# Shaping a minibinder against the phage terminase small subunit

A glutamate projects from a helix of the phage terminase small subunit, offering a binder both a charged tip and a short hydrocarbon stem. Our starting design, a 76-residue minibinder with three helices, meets it with arginine and tyrosine side chains.

Target sequence: MALSPGMRHKQQVLAQLGAAQAATTGQATGLVANSLHLQLIALEQDMRRLKALARMNDKVAMKRDELFPKYRPYVDKYLELAALGTVYQNELFQRLIIWAFDIGDLDTAITWALLAIEQNQRTPGNIKRDWAHFTADTVLGWAEEQAALGHGVEPWFSRVFDKVRGTWRLNEQATAKWYKLAGCLLLRDKDGVARPSALADSATLEQADHWLALAEKTHSKIGVGTLRHKIAMRLRALNPE

Starting binder: MAEVDIDNPRELLEGYFYFRRLASYEPDDEDEIRATLERLKRRAKEIVREHADNGDDEEARRVARTFRRYIEEYES

In silico complex, binder last:
Amino acid sequence: MALSPGMRHKQQVLAQLGAAQAATTGQATGLVANSLHLQLIALEQDMRRLKALARMNDKVAMKRDELFPKYRPYVDKYLELAALGTVYQNELFQRLIIWAFDIGDLDTAITWALLAIEQNQRTPGNIKRDWAHFTADTVLGWAEEQAALGHGVEPWFSRVFDKVRGTWRLNEQATAKWYKLAGCLLLRDKDGVARPSALADSATLEQADHWLALAEKTHSKIGVGTLRHKIAMRLRALNPE
Amino acid sequence: MAEVDIDNPRELLEGYFYFRRLASYEPDDEDEIRATLERLKRRAKEIVREHADNGDDEEARRVARTFRRYIEEYES
């Protein structure tokens, strides 16, 4: 099997790293380059196995029970090297971040996505978004799903929301969706429904409206007008003349 | 393309969110993923009409109300 253009490029980069470090570490860098090449061959074969599975639940189970555990030790070893300063494009690391999201391991997925951003890792070649947009979209979707089920979203919602509000420069629609969800989360009743009429705490209602106002300011068509009206009505009910 | 049992309410809900995530990052299969997502969404709307307020099956009613809430509040 011929190497893909991306695999040939990675082989070249790793060989150049090996040559640059040969005087100080000897053969260790060359062994890392060979190991990654073999890992990527195995990964490609396993991705074909995943594609052959007919059912969604079987694909998720194979990732969770077989493939993530199989490749986790190699990613851990790379991350040890990266912590010591040896950073390179690692397609196995990139793929396992996606699989960590797919299997619902949000702690690993977010921790590794943040590292991937620090390391300037590319997303896998079939994904057009950078890691910040990818992570924000994926965690938002997860939090929306959990909120709709009445489940908790912390600490993962806040870990990413801090980045969305701070250092990440996401597009306006993506940013507004995060503000909208932040407001809706404060309004949730026990069934996961945003229900201002069920809240008795004016401070919580005001904080929720603050987030929803930021959502609307960021993207005017985000669709929070009805909810903001309900908040205003509830605040009036709680504070009659 | 991965199969979802659309007659199982829990699997339909999980499948809808799964393909929604895929639609956000799998451009090579985008047309197939989008088509699958639209099929699951149509089925979800049927469940909402049939079960959300009037269904006898508690699980189907819970799923239907989750879909209605999600579509109305979060999906644009």
């Amino acid at each position: 099997m011929a190497l893909s253009p991306g695999m040939r490029h990675k082989q070249q980069v790793l060989a150049q790293l090996g040559a640059a470090q040969a005087a100080t570490t000897g053969q260790a860098t060359g062994l890392v380059a060979n190991s990654l090449h073999l890992q990527l061959i195995a990964l490609e074969q396993d991705m074909r196995r995943l594609k052959a599975l007919a059912r969604m639940n079987d694909k998720v189970a194979m990732k969770r029970d077989e493939l993530f555990p199989k490749y986790r030790p190699y990613v851990d070893k790379y991350l040890e090297l990266a912590a010591l300063g040896t950073v390179y494009q690692n397609e196995l690391f990139q793929r396992l971040i996606i699989w960590a999201f797919d299997i619902g391991d949000l702690d690993t997925a977010i921790t590794w996505a943040l590292l991937a951003i620090e390391q300037n890792q590319r997303t896998p070649g079939n994904i057009k978004r950078d890691w910040a947009h990818f992570t924000a979209d994926t965690v938002l979707g997860w939090a929306e799903e959990q909120a709709a089920l009445g489940h908790g979203v912390e600490p993962w919602f806040s870990r990413v929301f801090d980045k969305v509000r701070g250092t990440w420069r996401l597009n306006e629609q993506a940013t507004a969706k995060w503000y909208k969800l932040a407001g809706c989360l404060l309004l949730r009743d026990k069934d996961g429904v945003a229900r201002p009429s069920a809240l008795a705490d004016s401070a919580t209602l005001e904080q929720a409206d603050h987030w929803l106002a930021l959502a609307e300011k960021t993207h005017s068509k985000i669709g929070v007008g009805t909810l903001r009206h309900k908040i205003a009505m509830r605040l009036r009910a709680l504070n009659p003349e | 393309m991965a199969e979802v049992d659309i007659d199982n309410p829990r699997e339909l809900l999980e499948g809808y969110f799964y393909f929604r995530r895929l639609a956000s990052y799998e451009p090579d299969d985008e047309d197939e993923i989008r088509a699958t997502l639209e099929r699951l969404k149509r089925r979800a709307k049927e469940i909402v009409r049939e079960h959300a307020d009037n269904g006898d099956d508690e699980e189907a009613r819970r799923v239907a109300r989750t879909f209605r809430r999600y579509i109305e509040e979060y999906e644009s």

All structures and binding outcomes here are predicted by computation rather than measured. Each design makes replacements in the parent, the best binder so far, and is compared with it.

## Design 1: E11Q, R21L and Y74N

In binder helix 1, Glu11 grazes target Arg55, Met56 and Asn57, while Arg21 rests on target Thr138. In helix 3, Tyr74 lies against target Glu144, Leu181 and Cys184.

Predicted affinity falls sharply, and the parent stays. No reliable bound arrangement emerges, so contacts cannot show which replacement is responsible.

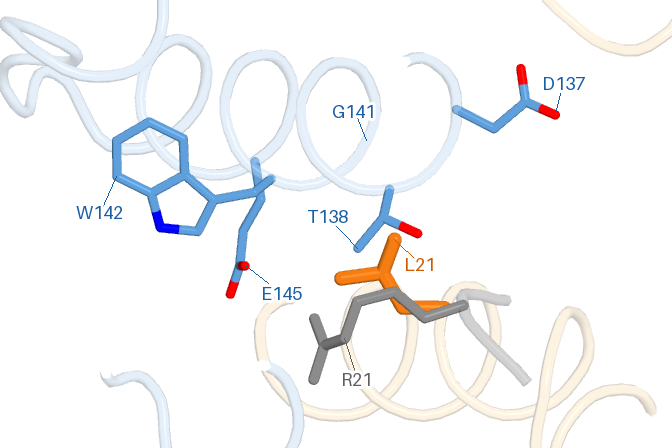
R21L near target Asp137, Thr138, Gly141, Trp142 and Glu145, with the old side chain gray, the new one orange and target residues blue. These views use one predicted model apiece and draw its polar contacts as dashes; the text counts only contacts that most of the models share.

## Design 2: E11Q and Y18D

The replacement of peripheral Glu11 now accompanies one at Tyr18, a helix 1 residue that covers target Met56 and Val60.

This design comes out far behind in the prediction and is discarded. Its placement is uncertain, but a carboxylate would plausibly suit that nonpolar patch much less well than a ring. E11Q may also contribute.

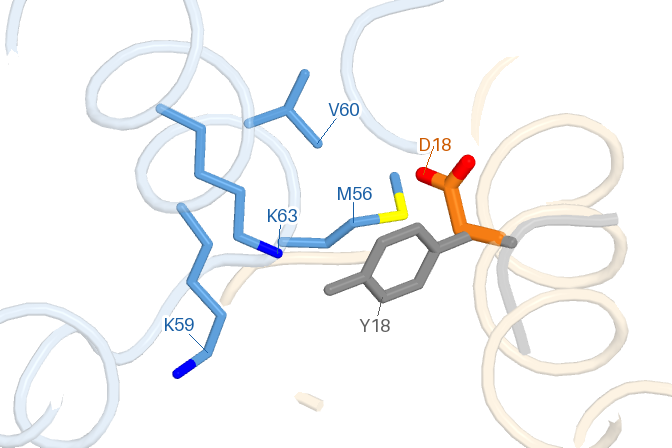
Y18D, overlaid on the parent's pose, near target Met56, Lys59, Val60 and Lys63.

## Design 3: Y18M and E73L

Binder Tyr18, on target Met56 and Val60, becomes methionine. Glu73 in helix 3, whose backbone hydrogen-bonds to target Lys180, becomes leucine.

The pair is predicted to be neutral and is not kept. The binder shifts, and its Leu73 only brushes target Lys180. Binder Met18 still reaches target Met56, suggesting that another hydrophobic side chain can stand in for the ring.

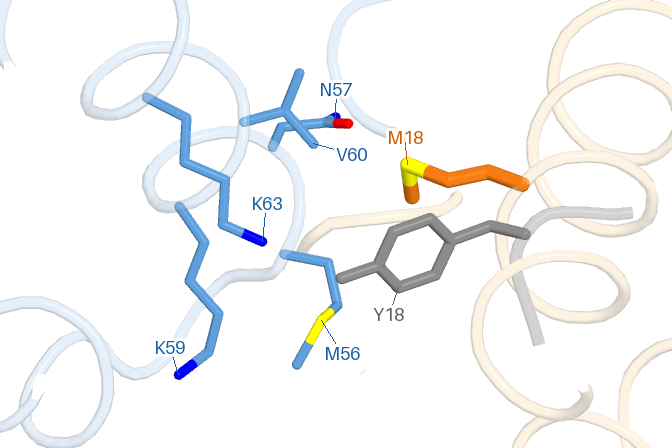
Y18M beside target Met56, Asn57, Lys59, Val60 and Lys63.

## Design 4: E3Q and E14L

Glu3, in the binder's N-terminal loop, forms backbone hydrogen bonds with target Ala54 and Met56. Glu14 in helix 1 lightly touches the same methionine.

Predicted affinity is lower, so the parent stands. The binder cannot be placed reliably, and the old contacts do not explain the loss, since glutamine could make the same backbone bonds.

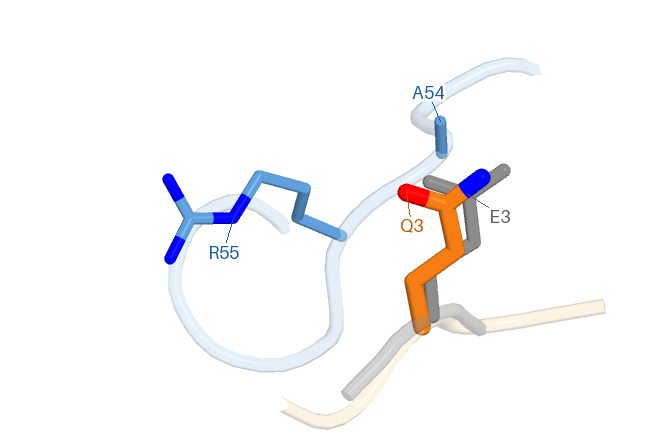
E3Q next to target Ala54 and Arg55.

## Design 5: G15A and Y74V

Gly15 in binder helix 1 skims target Met56, while Tyr74 in helix 3 spans target Glu144, Leu181 and Cys184.

The combination is predicted to be deleterious and is dropped. There is no trustworthy pose to inspect. Valine may be too short for the surface that tyrosine covers, or alanine's added methyl may crowd its neighbors.

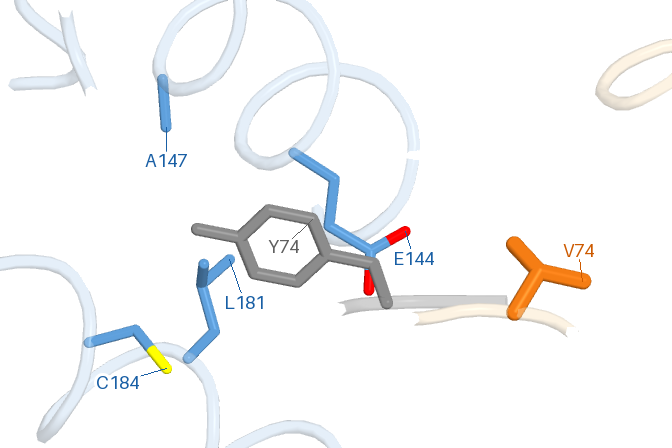
Y74V, overlaid on the parent's pose, near target Glu144, Ala147, Leu181 and Cys184.

## Design 6: M1L and E73L

The binder's Met1 has only glancing contact with target Ala54. Its Glu73 engages target Lys180 through a backbone hydrogen bond.

Predicted affinity rises, and this design becomes the parent. Leu1 remains peripheral, whereas Leu73 keeps the backbone bond and settles against target Ala194. Elsewhere, binder Glu26 gains a salt bridge to target Arg129, and binder Thr66 meets target Leu149. Added nonpolar packing may help, but E73L also appears in neutral design 3 and cannot take sole credit.

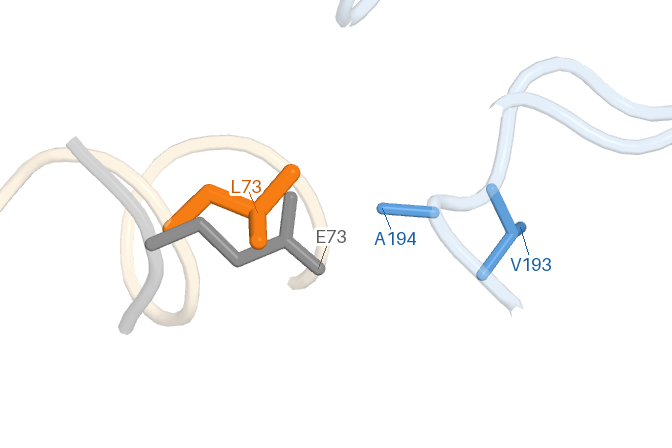
E73L beside target Val193 and Ala194.

## Design 7: P27A and Y70F

Pro27, in the loop after binder helix 1, scarcely reaches target Asn126. Tyr70 in helix 3 leans on target Glu144.

The design comes out ahead in the prediction, and both replacements carry forward. Ala27 packs against target Asn126 and Lys128 and forms a backbone hydrogen bond with the former. Binder Tyr25 pairs with the backbone of target Lys128, though it leaves target Ile98 and Asp102. Phe70 lies across target Glu144, Glu145 and Ala148.

Either replacement could help. Alanine restores the amide hydrogen and flexibility that proline lacks, which may let the binder and target loops align. Phenylalanine has no hydroxyl to accommodate, which may let its ring sit more snugly.

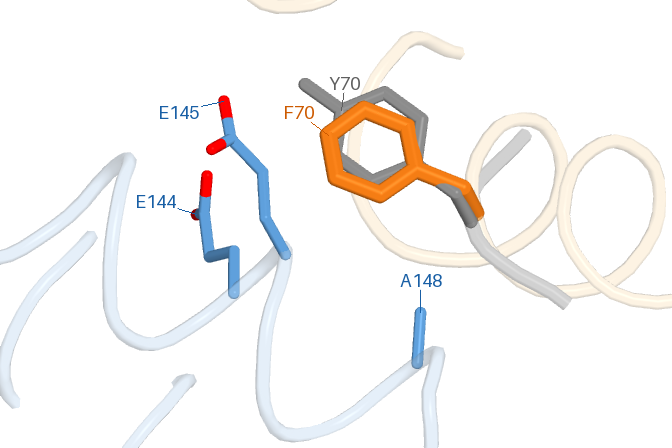
Y70F against target Glu144, Glu145 and Ala148.

## Design 8: E3D, A23Y and T66I

Binder Glu3 bonds to the backbones of target Ala54 and Met56. Ala23 in helix 1 brushes target Lys128, and Thr66 in helix 3 contacts target Ala148 and Leu149.

Predicted affinity is essentially unchanged, and the parent stays. Of those target partners, Asp3 retains Ala54 and Ile66 retains Leu149. Tyr23 still hardly touches the lysine, so its extra bulk seems to go unused.

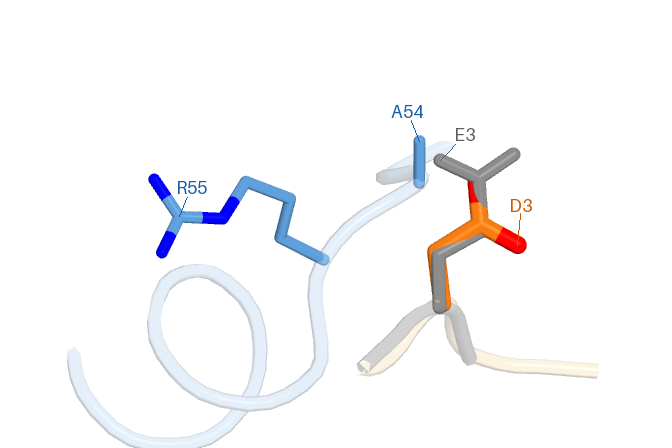
E3D next to target Ala54 and Arg55.

## Design 9: H51A and R65E

Neither His51 in binder helix 2 nor Arg65 in helix 3 has a consistent partner on the target.

The design comes out level in the prediction and is set aside. The new residues also stay clear of the target, which probably explains why even a charge reversal is tolerated. Binder Thr66 loses touch with target Leu149 at no evident cost.

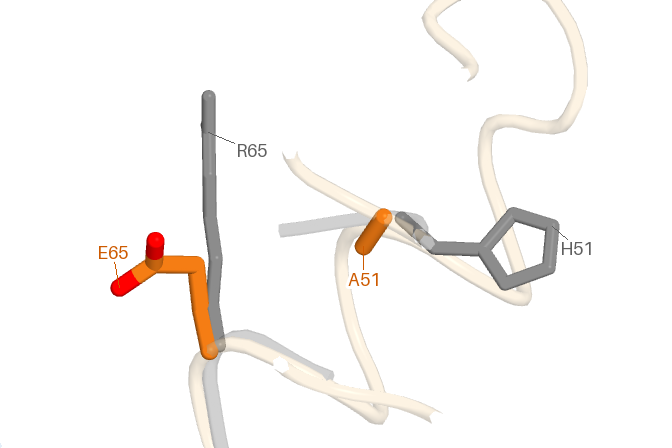
H51A and R65E, with no target residue close enough to draw.

## Design 10: E3K and L73P

Both original binder residues hydrogen-bond through their main chains, Glu3 to target Ala54 and Met56, and Leu73 to target Lys180.

These replacements are predicted to be neutral, leaving the parent in place. Lys3 preserves the backbone bonds, suggesting that charge matters little there. Pro73 bonds instead to the backbone of target Ala194. Gains in packing by binder Val4 and Arg69 may offset losses by binder Tyr74.

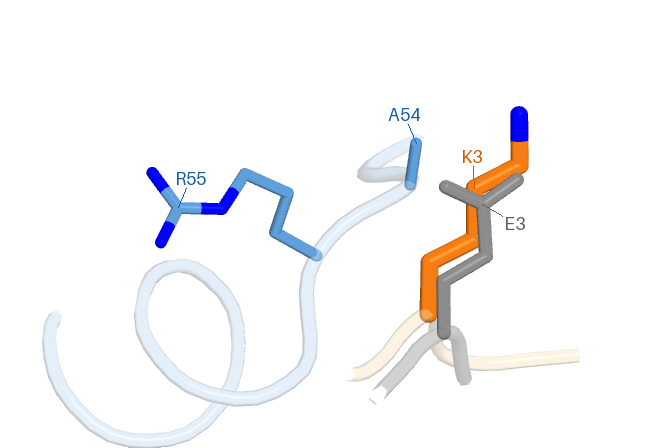
E3K beside target Ala54 and Arg55.

## Design 11: A27T and D28E

In the binder loop, Ala27 sits against target Asn126 and Lys128, while Asp28 only grazes that asparagine.

Predicted affinity holds steady, and neither replacement is kept. Thr27 adds a hydrogen bond to the backbone of target Asn126, and Glu28 forms a salt bridge with target Lys51. Such polar contacts compete with water, which may be why they bring no net gain.

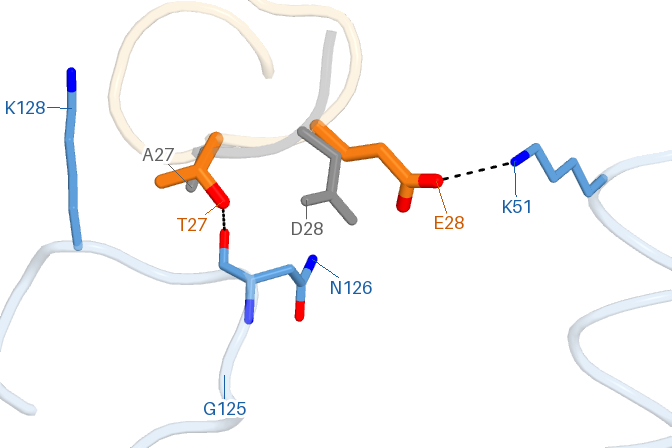
A27T and D28E near target Lys51, Gly125, Asn126 and Lys128.

## Design 12: A44L, H51A and R69I

Ala44 and His51 in binder helix 2 make no sustained target contact. Arg69 in helix 3 hydrogen-bonds to the backbones of target Ala148 and Asp191 and rests on target Val193.

The set is predicted to be beneficial and gives the new parent. Ile69 nestles among target Ala148, Gly192 and Val193. Binder Tyr74 gains contact with target Ala147 and Cys184, as does binder Val4 with target Met56. A compact hydrocarbon plausibly suits the largely nonpolar patch better than a flexible, charged arginine. Leu44 and Ala51 remain off the interface but could contribute through the binder's fold.

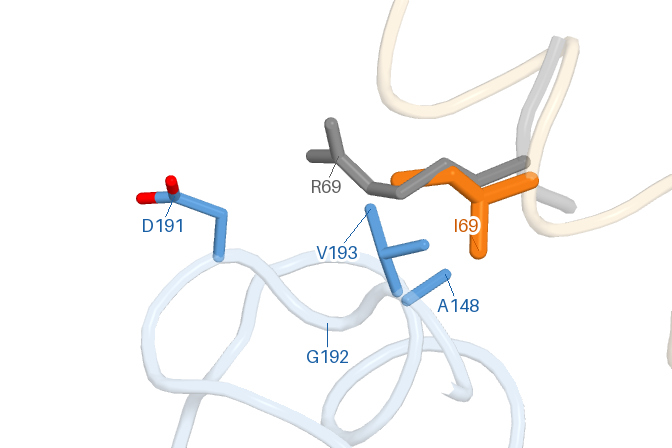
R69I among target Ala148, Asp191, Gly192 and Val193.

## Design 13: R20N, R21Y and A23E

In the parent's helix 1, Arg20 and Arg21 form salt bridges with target Glu144 and Asp102, respectively. Binder Ala23 just reaches target Lys128.

Predicted affinity falls, and the design is rejected. Neither Asn20 nor Tyr21 finds a steady partner, and Glu23 remains marginal. Removing positive charge opposite the target's acidic residues is the likely cost, though the replacements cannot be separated.

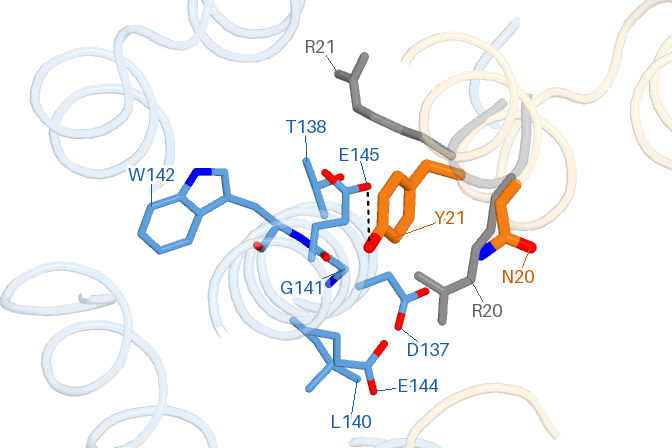
R21Y and R20N facing target residues including Thr138, Gly141, Glu144 and Glu145.

## Design 14: F17Q, R21G and E26P

In binder helix 1, Phe17 lies on target Glu145 and Arg21 pairs with target Asp102. In the following loop, Glu26 hydrogen-bonds to target Asn126.

Predicted affinity is much lower, and the parent remains. Gln17 keeps its partner, but Gly21 has none and Pro26 merely skims the target loop. Binder Tyr25 and Ala27 lose their backbone bonds to that loop. Proline may distort the pairing, while glycine removes a salt bridge and may loosen the helix.

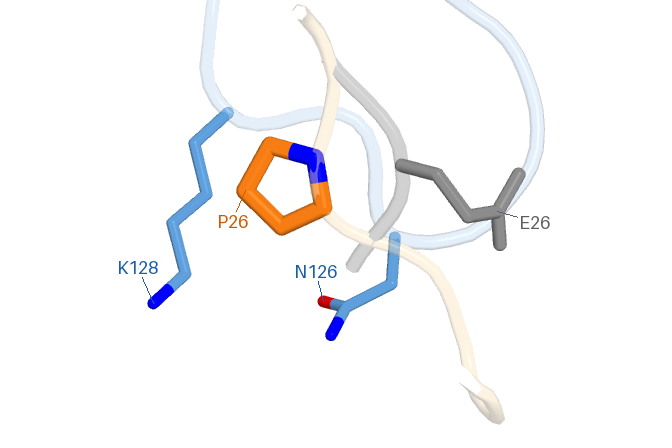
E26P beside target Asn126 and Lys128.

## Design 15: L1Y and Y74I

Binder Leu1 lightly touches target Ala54, and binder Tyr74 covers target Glu144, Ala147, Leu181 and Cys184.

The prediction puts this design about even with the parent, which is retained. Tyr1 only grazes target Lys59. Ile74 keeps just target Glu144, but binder Leu73 now packs against that glutamate and target Leu181. This compensation may explain why the ring is dispensable here.

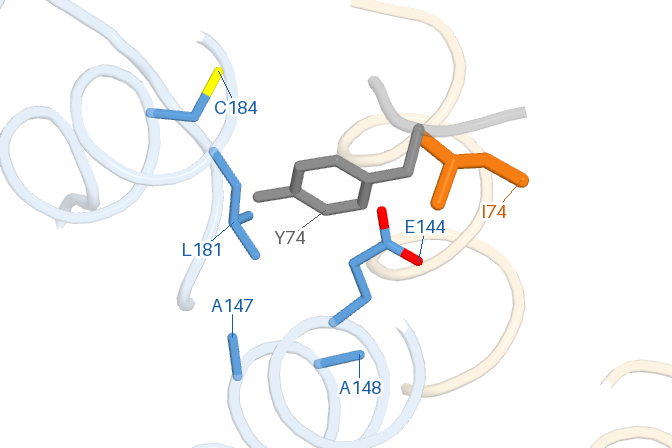
Y74I near target Glu144, Ala147, Ala148, Leu181 and Cys184.

## Design 16: I69W and L73D

In binder helix 3, Ile69 fits against target Ala148, Gly192 and Val193. Leu73 contacts target Ala194 and bonds through its backbone to target Lys180.

The design comes out behind in the prediction and is not kept. Trp69 rests on target Val193 and Ala194, Asp73 makes no lasting contact, and neighboring contacts rearrange. Tryptophan may be too bulky for the original niche, and aspartate is poor at both nonpolar packing and helix formation.

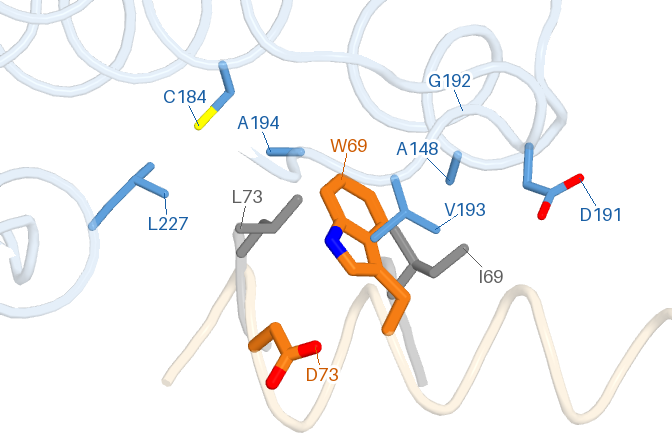
I69W and L73D near target residues including Ala148, Gly192, Val193 and Ala194.

## The resulting binder

Design 12 is the best overall, with predicted affinity far higher than that of the start. It carries M1L, P27A, A44L, H51A, R69I, Y70F and E73L, and its interface is modelled with confidence.

Final binder: LAEVDIDNPRELLEGYFYFRRLASYEADDEDEIRATLERLKRRLKEIVREAADNGDDEEARRVARTFRIFIELYES

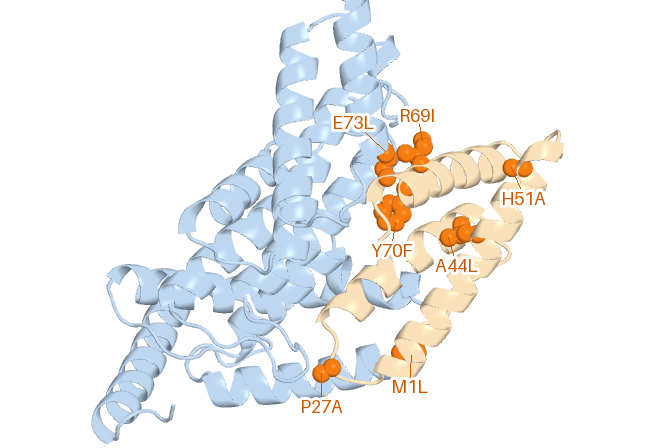
The final complex, with the target pale blue, the binder pale orange and side chains that differ from the start as orange spheres.

## What this target wants from a binder

The predictions favor a largely hydrophobic face on binder helix 3: isoleucine at 69 against target Ala148 and Val193, phenylalanine at 70 across target Glu144 and Glu145, and leucine at 73 beside target Ala194. Position 74 accepts tyrosine or isoleucine, whereas designs containing the smaller valine or asparagine fall behind.

On helix 1, they favor arginines at 20 and 21 opposite target Glu144 and Asp102, with binder Phe17 on target Glu145 and tyrosine or methionine at 18 over target Met56. Binder Tyr25 supplies a ring against target Ile127 and Phe134.

In the loops, backbone geometry appears to count most. Binder positions 25 to 27 pair with target Asn126 and Lys128, and alanine or threonine serves at 27. Position 3 bonds through its backbone and accepts either charge.

The predictions argue against proline at 26 or 27, aspartate at 18 or 73, tryptophan at 69, and removal of the arginines at 20 and 21. Because every design combines replacements, each preference for a single position remains an inference.